Reshaping an antibody against a spider RNase H domain

The target was an RNase H type-1 domain-containing protein from Araneidae, or possibly one domain of it: MEIYTDGSAMDGRYGSGLVVLYYGQKIHSEMRRLEDYASVYQAELVAIHMALTWSLSLKEVTSINLYSDSRSALQALADPSNTSELVLEVKRIRELEIARRLVFLHWVKAHVGYLGNELADESAKEATKLNNVGGTWKKPRSRISKT

The starting design was an antibody Fv: VH: QVQLQESGPGLVAPSQSLSITCTVSGFSLTYNSVNWVRQPPGKGLEWLGMIHASGSTSYNSALKSRLSISKDNSKSQVFLKMNSLHTDDTARYYCARTEKQSIDYWGQGTTVTVSS VL: DIVLTQSPASLSASVGETVTITCRASGNVINFLAWYQQKQGKSPQLLVYYANRLADGVPSRFSGSGSGTQYSLKINSLQPDDFGSYYCQHTIDGYTFGGGTKLEIK

In silico complex, binder last:
């Protein structure tokens, strides 16, 4: 089972998207608009969090392969010293998944023909067009520190 | 034990909005998704949409322009709003939990009649 | 959107008989198909998930089968409590119910 995640920014709006493929067929997708003070980095992490949260509903799956085109998001998750609130939240949900099954996080190059990544990119872009923000997240530290 | 309970207005006039609250217990909205399903009198089940554990939403494409689903995790509540009601929207409305890619627990449903 | 077609729309049978209800999908649902029972005036209840797995507490006289676009629910040795309506549902990117099958006592 393969899960593709992406974050996007369009016209000052931010969106997170995910697509789940099983035997090449899309079986699930989610999209979520973030607050206008978010970042693409944050949108990428939220997309990974959404994917891992969804996969908790799976019982009969022994391994999950999650794909992101964000090196910075994947590096943040691999860094044991990264204690930002969003990164810690994604790490917490990942620990719940690891207790149940094998979880693999993969980097993929953006825009090189991976169907799942293209679908996740489209989902993240559509999320920027939603009228409602799908919950609240704290301002990114980079935006807070600009004063 | 898992429970879901719908609370709605009963009678609503055409062109107005419908609001229904689903109160859940025995599970967390942080980790579980909730569906909305309706059933017109003497007819079959129609999926309206769902709110995922993440807070993202999915909607029936035919009804998407009139629907809004939201939740409050701390109050264990899920909300359905439907705009521009017609008499054809008369139905029993259910909220129901997703588990194992299926709907494993259903509320009792609440009947909504759209009539002038 | 994947459309589900149930057949038959209604069925009369006697206690002790075996019946089969079918659900045809307009596209491959790769076993993401569930079956529900709804008794008169009650909420639906899950019978089968992932095409062939029984939900907790469901009697073994119920069984699901199929793959691809063709799925079936079989009820062996009908009991009085089994009469009601039955719905299939796929869970492929959005949820869709079949039109239902009403199972009536003969």
């Amino acid at each position: 089972m393969e899960i593709y995640t992406d974050g996007s920014a369009m016209d000052g709006r931010y969106g997170s998207g995910l697509v789940v493929l099983y035997y090449g067929q899309k079986i699930h997708s989610e999209m979520r608009r973030l607050e206008d003070y978010a970042s693409v980095y944050q949108a990428e992490l939220v997309a990974i969090h959404m994917a891992l949260t969804w996969s908790l509903s799976l019982k009969e799956v022994t391994s999950i392969n999650l794909y992101s085109d964000s090196r910075s998001a994947l590096q943040a998750l691999a860094d044991p010293s990264n204690t930002s609130e969003l990164v810690l939240e994604v790490k917490r949900i990942r620990e719940l998944e690891i207790a149940r099954r094998l979880v693999f996080l993969h980097w993929v190059k953006a825009h090189v023909g991976y169907l799942g990544n293209e679908l996740a990119d489209e989902s993240a872009k559509e999320a920027t067009k939603l009228n409602n923000v799908g919950g609240t997240w704290k301002k990114p530290r980079s935006r807070i520190s600009k004063t | 034990q898992v429970q879901l309970q719908e609370s709605g207005p009963g009678l609503v006039a055409p062109s107005q909005s419908l609001s229904i609250t689903c109160t859940v217990s025995g599970f967390s909205l942080t980790y579980n998704s909730v569906n909305w399903v309706r059933q017109p009198p003497g007819k079959g089940l129609e999926w309206l949409g769902m709110i995922h554990a993440s807070g993202s939403t999915s909607y029936n494409s035919a009804l998407k322009s009139r629907l809004s689903i939201s939740k409050d995790n701390s109050k264990s509540q899920v909300f359905l709003k439907m705009n521009s009601l017609h008499t054809d929207d008369t139905a029993r409305y259910y909220c129901a939990r997703t588990e194992k890619q299926s709907i494993d627990y259903w509320g009792q449903g609440t009947t909504v009649t759209v009539s002038s | 959107d994947i459309v589900l077609t149930q057949s038959p729309a209604s069925l009369s049978a006697s206690v002790g008989e075996t019946v089969t209800i079918t659900c045809r999908a307009s596209g491959n649902v790769i076993n993401f198909l569930a079956w529900y029972q709804q008794k008169q005036g009650k909420s639906p209840q899950l019978l089968v998930y992932y095409a062939n797995r029984l939900a907790d507490g469901v009697p073994s006289r119920f069984s699901g089968s199929g793959s691809g676009t063709q799925y079936s629910l079989k009820i062996n040795s009908l009991q009085p409590d089994d009469f009601g309506s039955y719905y299939c549902q796929h869970t492929i990117d959005g949820y869709t119910f079949g039109g239902g099958t009403k199972l009536e006592i003969k």

All structures and outcomes here were computed, so statements about binding describe predicted interface quality, untested by experiment. Heavy and light chain residues carry the prefixes H: and L:, and target residues have none. Numbering runs sequentially along each chain.

At the start, the light chain lay along a target strand. L:I30 and L:F32 rested against Y22 and I27, L:I92 also met I27, and L:D93 made polar contacts from K26 to S29. CDR-H2 gathered around E30, and H:Y31 leaned on the helical residues L56 and L96. At a target loop, H:K100 bonded to the S57 backbone and L:R53 formed a salt bridge with E60. Each new design was built from and compared with the best so far, called the reference.

1. The first design combined H:S54G + L:N28T + L:I30H + L:F32S. H:S54 had hydrogen bonded to E30 and R32 and touched M50, while the light chain residues had covered Y22, Q25 and I27. By the model, it was far less likely to bind, and the start remained the reference. No reliable pose emerged. Losing the serine hydroxyl or making the hydrophobic pair polar could each have been costly.

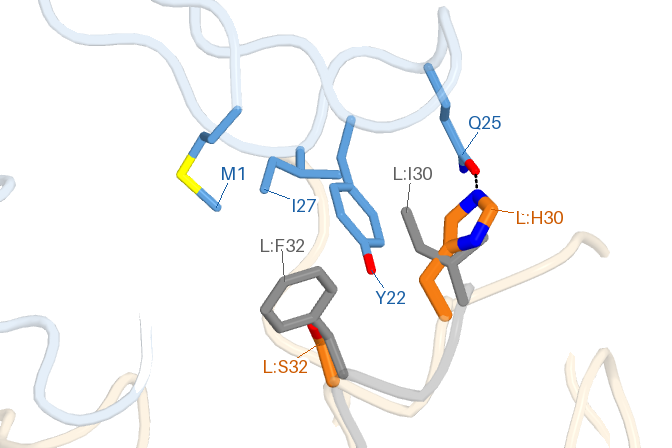
L:I30H + L:F32S near M1, Y22, Q25 and I27, with old side chains gray, new ones orange and target residues blue. The close-ups each come from a single predicted structure, whose polar contacts are dashed; only those that persist from model to model count as bonds in the text.

2. H:A53E replaced an alanine that had just grazed T53. The design was less likely to bind, by the model, and was dropped. It could not be placed with confidence, but a long, charged side chain may have fitted poorly so close to the target helix.

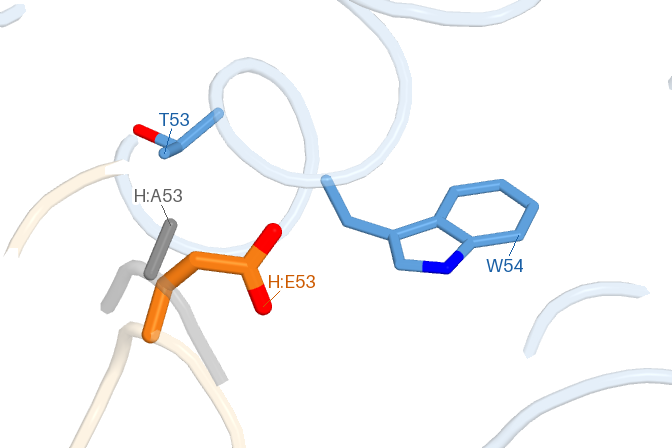
H:A53E beside T53 and W54.

3. L:G94T changed a CDR-L3 glycine with no lasting target contact. The model found binding more likely, and this became the reference. The threonine also stayed off the target, and neighboring L:D93 lost its packing against K26. The contacts did not explain the gain, though replacing a flexible glycine may have steadied the loop.

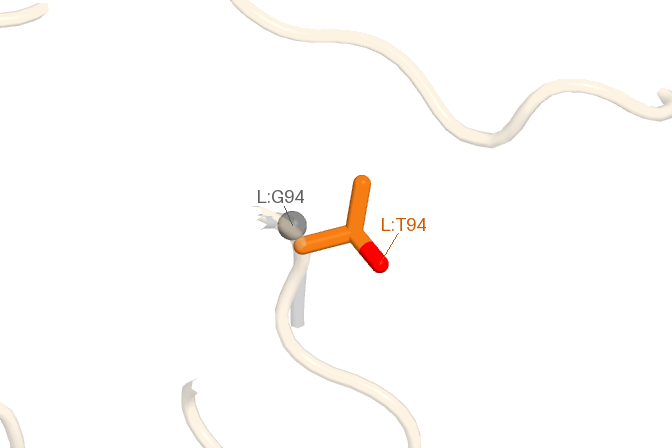
L:G94T, with no target residue close enough to draw.

4. L:V29I enlarged a CDR-L1 residue that had made no consistent contact. The predicted likelihood of binding was about the same, so the reference stood. Isoleucine did not engage the target either, which may be why this conservative substitution mattered little.

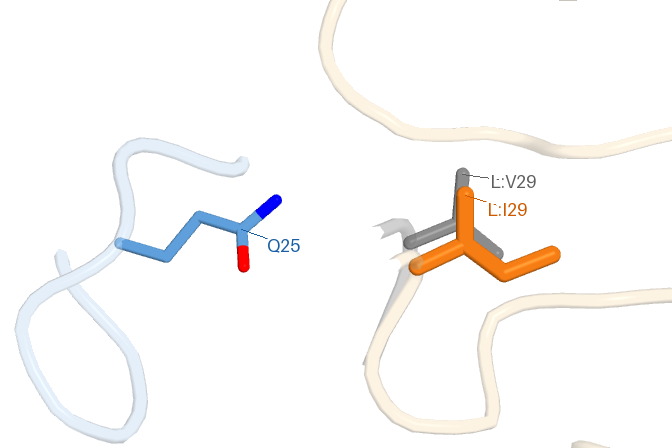
L:V29I near Q25.

5. In H:S33T + L:F32I, the serine had lacked stable contacts and the phenylalanine had rested on Y22 and I27. The pair was more likely to bind, by the model, and both were carried forward. L:I32 kept only the I27 contact. H:S56 moved its hydrogen bond from E30 to the M31 backbone and now lay against E30, while H:Q101 left W54 and L:I30 left I27. The interface may have settled into a better fit, but neither substitution could be credited alone.

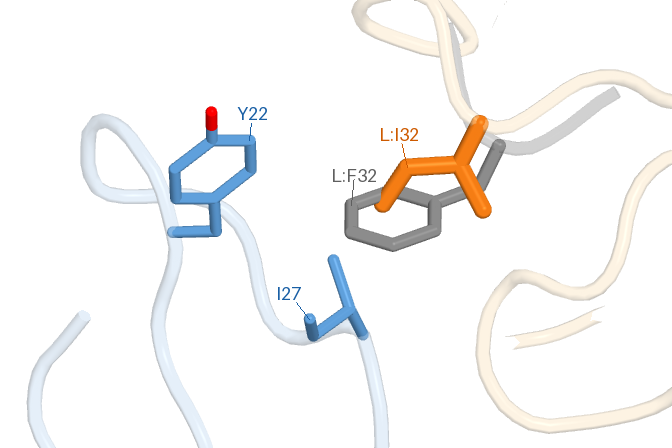
L:F32I beside Y22 and I27.

6. H:S102T added a methyl group to a CDR-H3 residue with no regular target partner. Predicted binding became far less likely, and serine stayed. The threonine gained no contact, while H:Q101 lost its packing against L58, as did L:Y49 against E60. A branched side chain may have shifted CDR-H3 where it met the target loop.

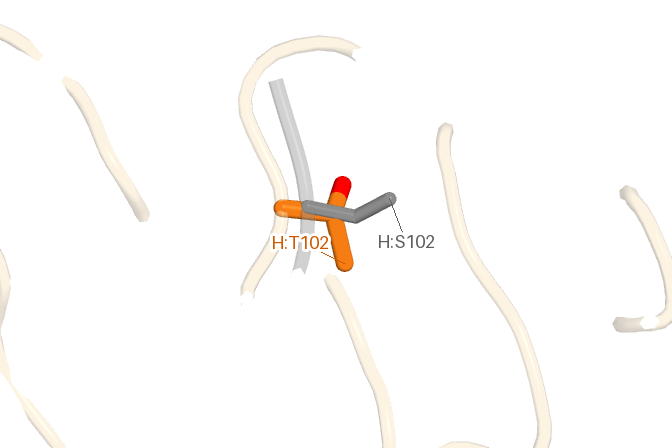
H:S102T, with no target residue within drawing range.

7. H:N32H + L:V29I altered two residues that had no sustained hold on the target. The model judged this design less likely to bind, and it was set aside. H:H32 found no partner, L:I29 brushed Q25, and L:Y49 no longer rested against E60. That loss may have contributed, though the cause was unclear.

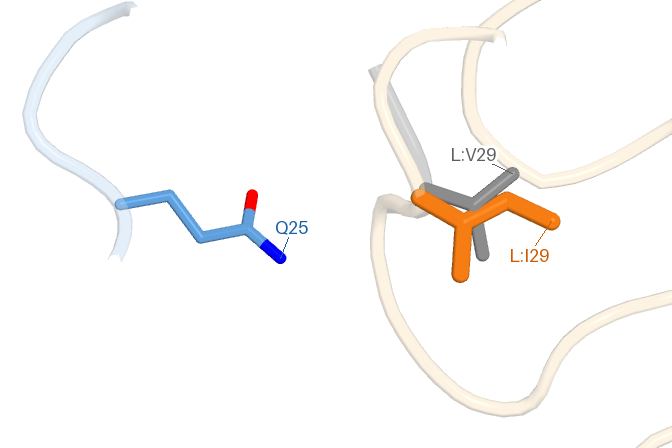
L:V29I with Q25 alongside.

8. L:I32V shortened the side chain that had pressed against I27. This design was far less likely to bind, by the model, so the reference kept isoleucine. Valine only skimmed Y22 and I27, and H:Q101 lost L58. Although just one carbon smaller, it probably lacked the reach to cover this hydrophobic patch.

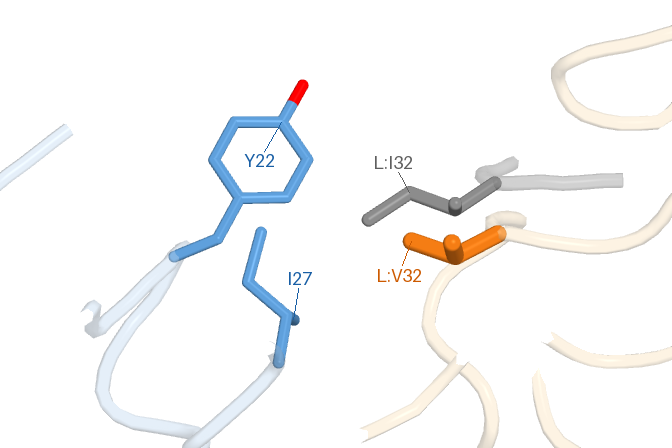
L:I32V beside Y22 and I27.

9. Next came H:Y31W + H:Q101M + L:N28T + L:D93W. H:Y31 had touched L56 and I93 and hydrogen bonded to R92, H:Q101 had met L58, and L:N28 had bonded to Q25. L:D93 had formed a salt bridge with K26 and hydrogen bonds with I27 and S29. The model rated binding far less likely, and none was kept. With no dependable pose, the reason was uncertain, but tryptophan cannot supply aspartate's charge or tyrosine's hydroxyl, and its bulk may have crowded either site.

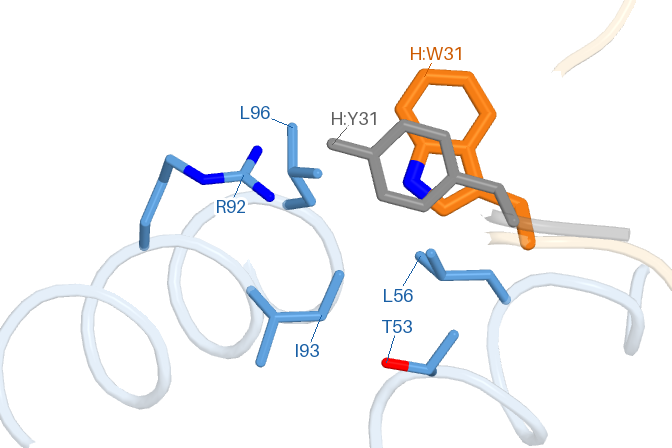
H:Y31W, overlaid on the reference pose, among T53, L56, R92, I93 and L96.

10. H:T98I + L:I32F changed a CDR-H3 threonine without steady contacts and the isoleucine lying on I27. Binding was less likely, by the model, and the reference held. L:F32 reached both Y22 and I27, while H:I98 stayed off the target. Elsewhere, H:Y31 lost L56, H:Q101 lost L58, and L:Y49 lost its hydrogen bond to E60. These losses may have outweighed the ring's wider coverage, with either substitution possibly responsible.

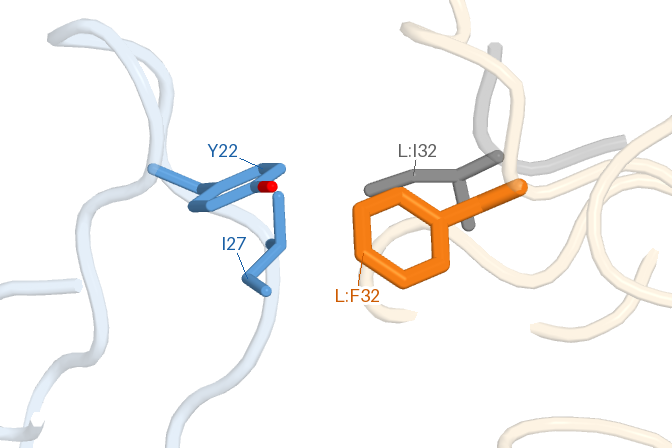
L:I32F next to Y22 and I27.

11. This design carried H:H52R + H:S54N + L:Y50S + L:D93P. H:H52 had lain against H28 and E30, H:S54 had engaged E30, R32 and M50, L:Y50 had touched E60, and L:D93 had held K26, I27 and S29. It came out far less likely to bind in the model and was discarded. No convincing pose formed. Proline has neither a charge nor a backbone NH, so it plausibly disrupted the bonding to the strand, though the larger CDR-H2 residues could also have interfered.

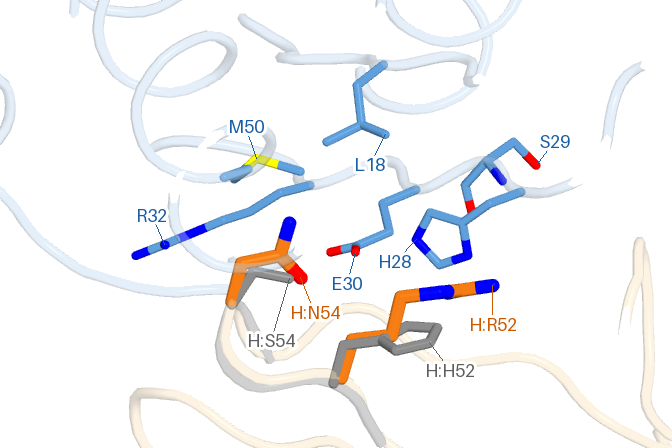
H:S54N + H:H52R, overlaid on the reference pose, near H28, S29, E30, R32 and M50.

12. In H:E99P + L:Y49F + L:R53N + L:D93N, the original residues had all made polar contacts: H:E99 with K59, L:Y49 and L:R53 with E60, and L:D93 with K26, I27 and S29. By the model, binding was far less likely, and the reference was unchanged. The pose was too uncertain to read. Removing these charges and the tyrosine hydroxyl together probably sacrificed too much polar pairing, and proline may have distorted CDR-H3.

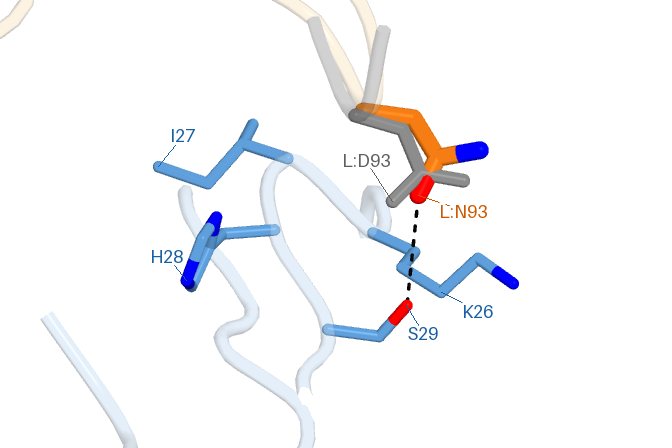
L:D93N beside K26, I27, H28 and S29.

13. H:N32H + L:I30F + L:I32F + L:R53N spanned both chains. H:N32 had no stable contact, L:I30 had touched Y22 and Q25, L:I32 had met I27, and L:R53 had paired with E60. The model found this design more likely to bind, and it became the reference. L:F30 added Y23, L:F32 covered Y22 and I27, and H:Q101 gained a hydrogen bond to S57. H:H32 stayed off the target, L:N53 only grazed K59, L:Y49 left E60, and H:K100 lost its packing against K59. Broader aromatic coverage may have helped, though no substitution was isolated. The L:R53 salt bridge was evidently dispensable here.

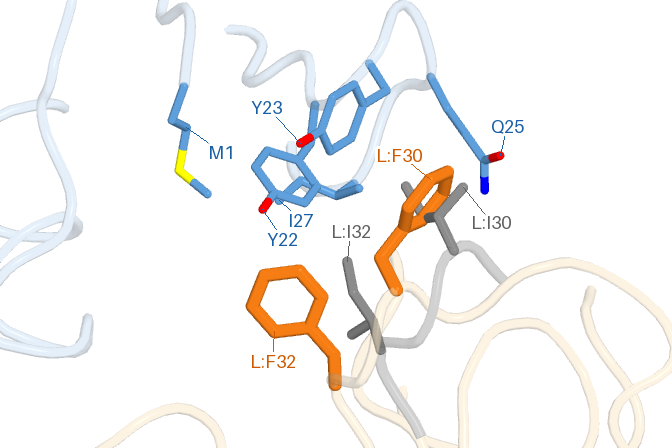
L:I30F + L:I32F near M1, Y22, Y23, Q25 and I27.

14. L:V29I + L:F30I replaced a valine with no persistent contact and the ring lying on Y22, Y23 and Q25. The result was more likely to bind, by the model, and both substitutions were kept. L:I29 brushed Q25, and L:I30 retained Y22 and Q25. H:E99 settled against S57 and H:K100 against K59 and E60, while H:Q101 lost its bond to S57. The Y23 contact was thus unnecessary, and closer seating of CDR-H3 may explain the gain.

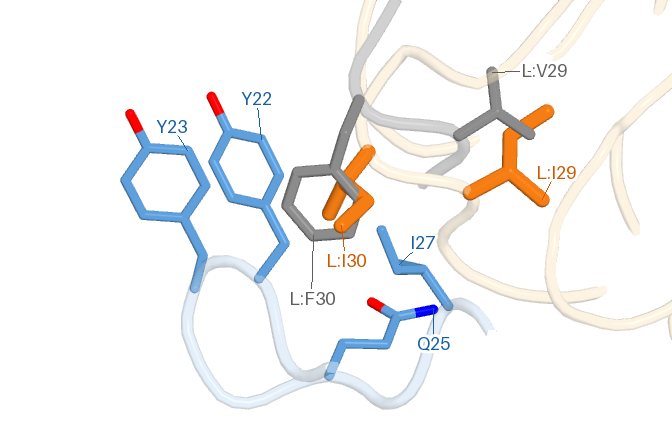
L:F30I + L:V29I near Y22, Y23, Q25 and I27.

Design 14 was the best overall and, by the model, far more likely to bind than the start. Its net substitutions were H:N32H + H:S33T + L:V29I + L:R53N + L:G94T, giving this sequence: VH: QVQLQESGPGLVAPSQSLSITCTVSGFSLTYHTVNWVRQPPGKGLEWLGMIHASGSTSYNSALKSRLSISKDNSKSQVFLKMNSLHTDDTARYYCARTEKQSIDYWGQGTTVTVSS VL: DIVLTQSPASLSASVGETVTITCRASGNIINFLAWYQQKQGKSPQLLVYYANNLADGVPSRFSGSGSGTQYSLKINSLQPDDFGSYYCQHTIDTYTFGGGTKLEIK

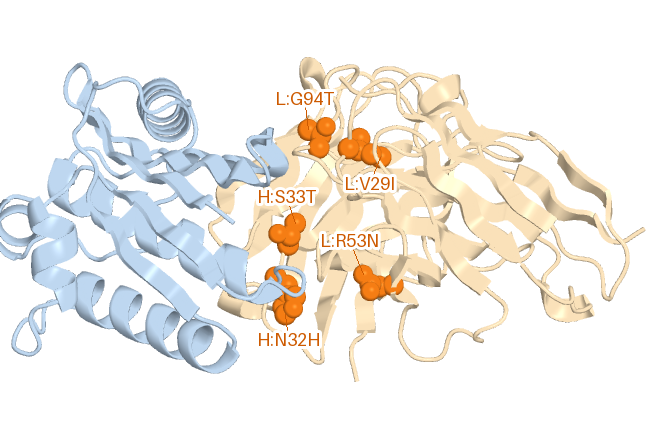
The final complex, with the target pale blue, the binder pale orange and side chains that differ from the start as orange spheres.

The predictions favored a binder that held both the strand from Q25 to M31 and the stretch from S57 to E60. Over Y22 and I27, they favored sizeable hydrophobic residues: L:I30, L:I92, and phenylalanine or isoleucine at light chain position 32, where valine appeared too short. Along the strand, the best design retained acidic L:D93 for K26 and S29, the H:H52 ring against H28 and E30, and small hydroxyl side chains at H:S54 and H:S56. Aromatic H:Y31 linked L56 and R92, while H:E99, H:K100, H:Q101 and L:Y50 covered S57 to E60, with the lysine's charge paired to E60.

None of the net substitutions made firm target contacts, so they probably helped by positioning those that did. The predictions argued against glutamate at H:A53 and threonine at H:S102. They also disfavored every design that replaced L:D93 or H:S54, although those always carried other substitutions too.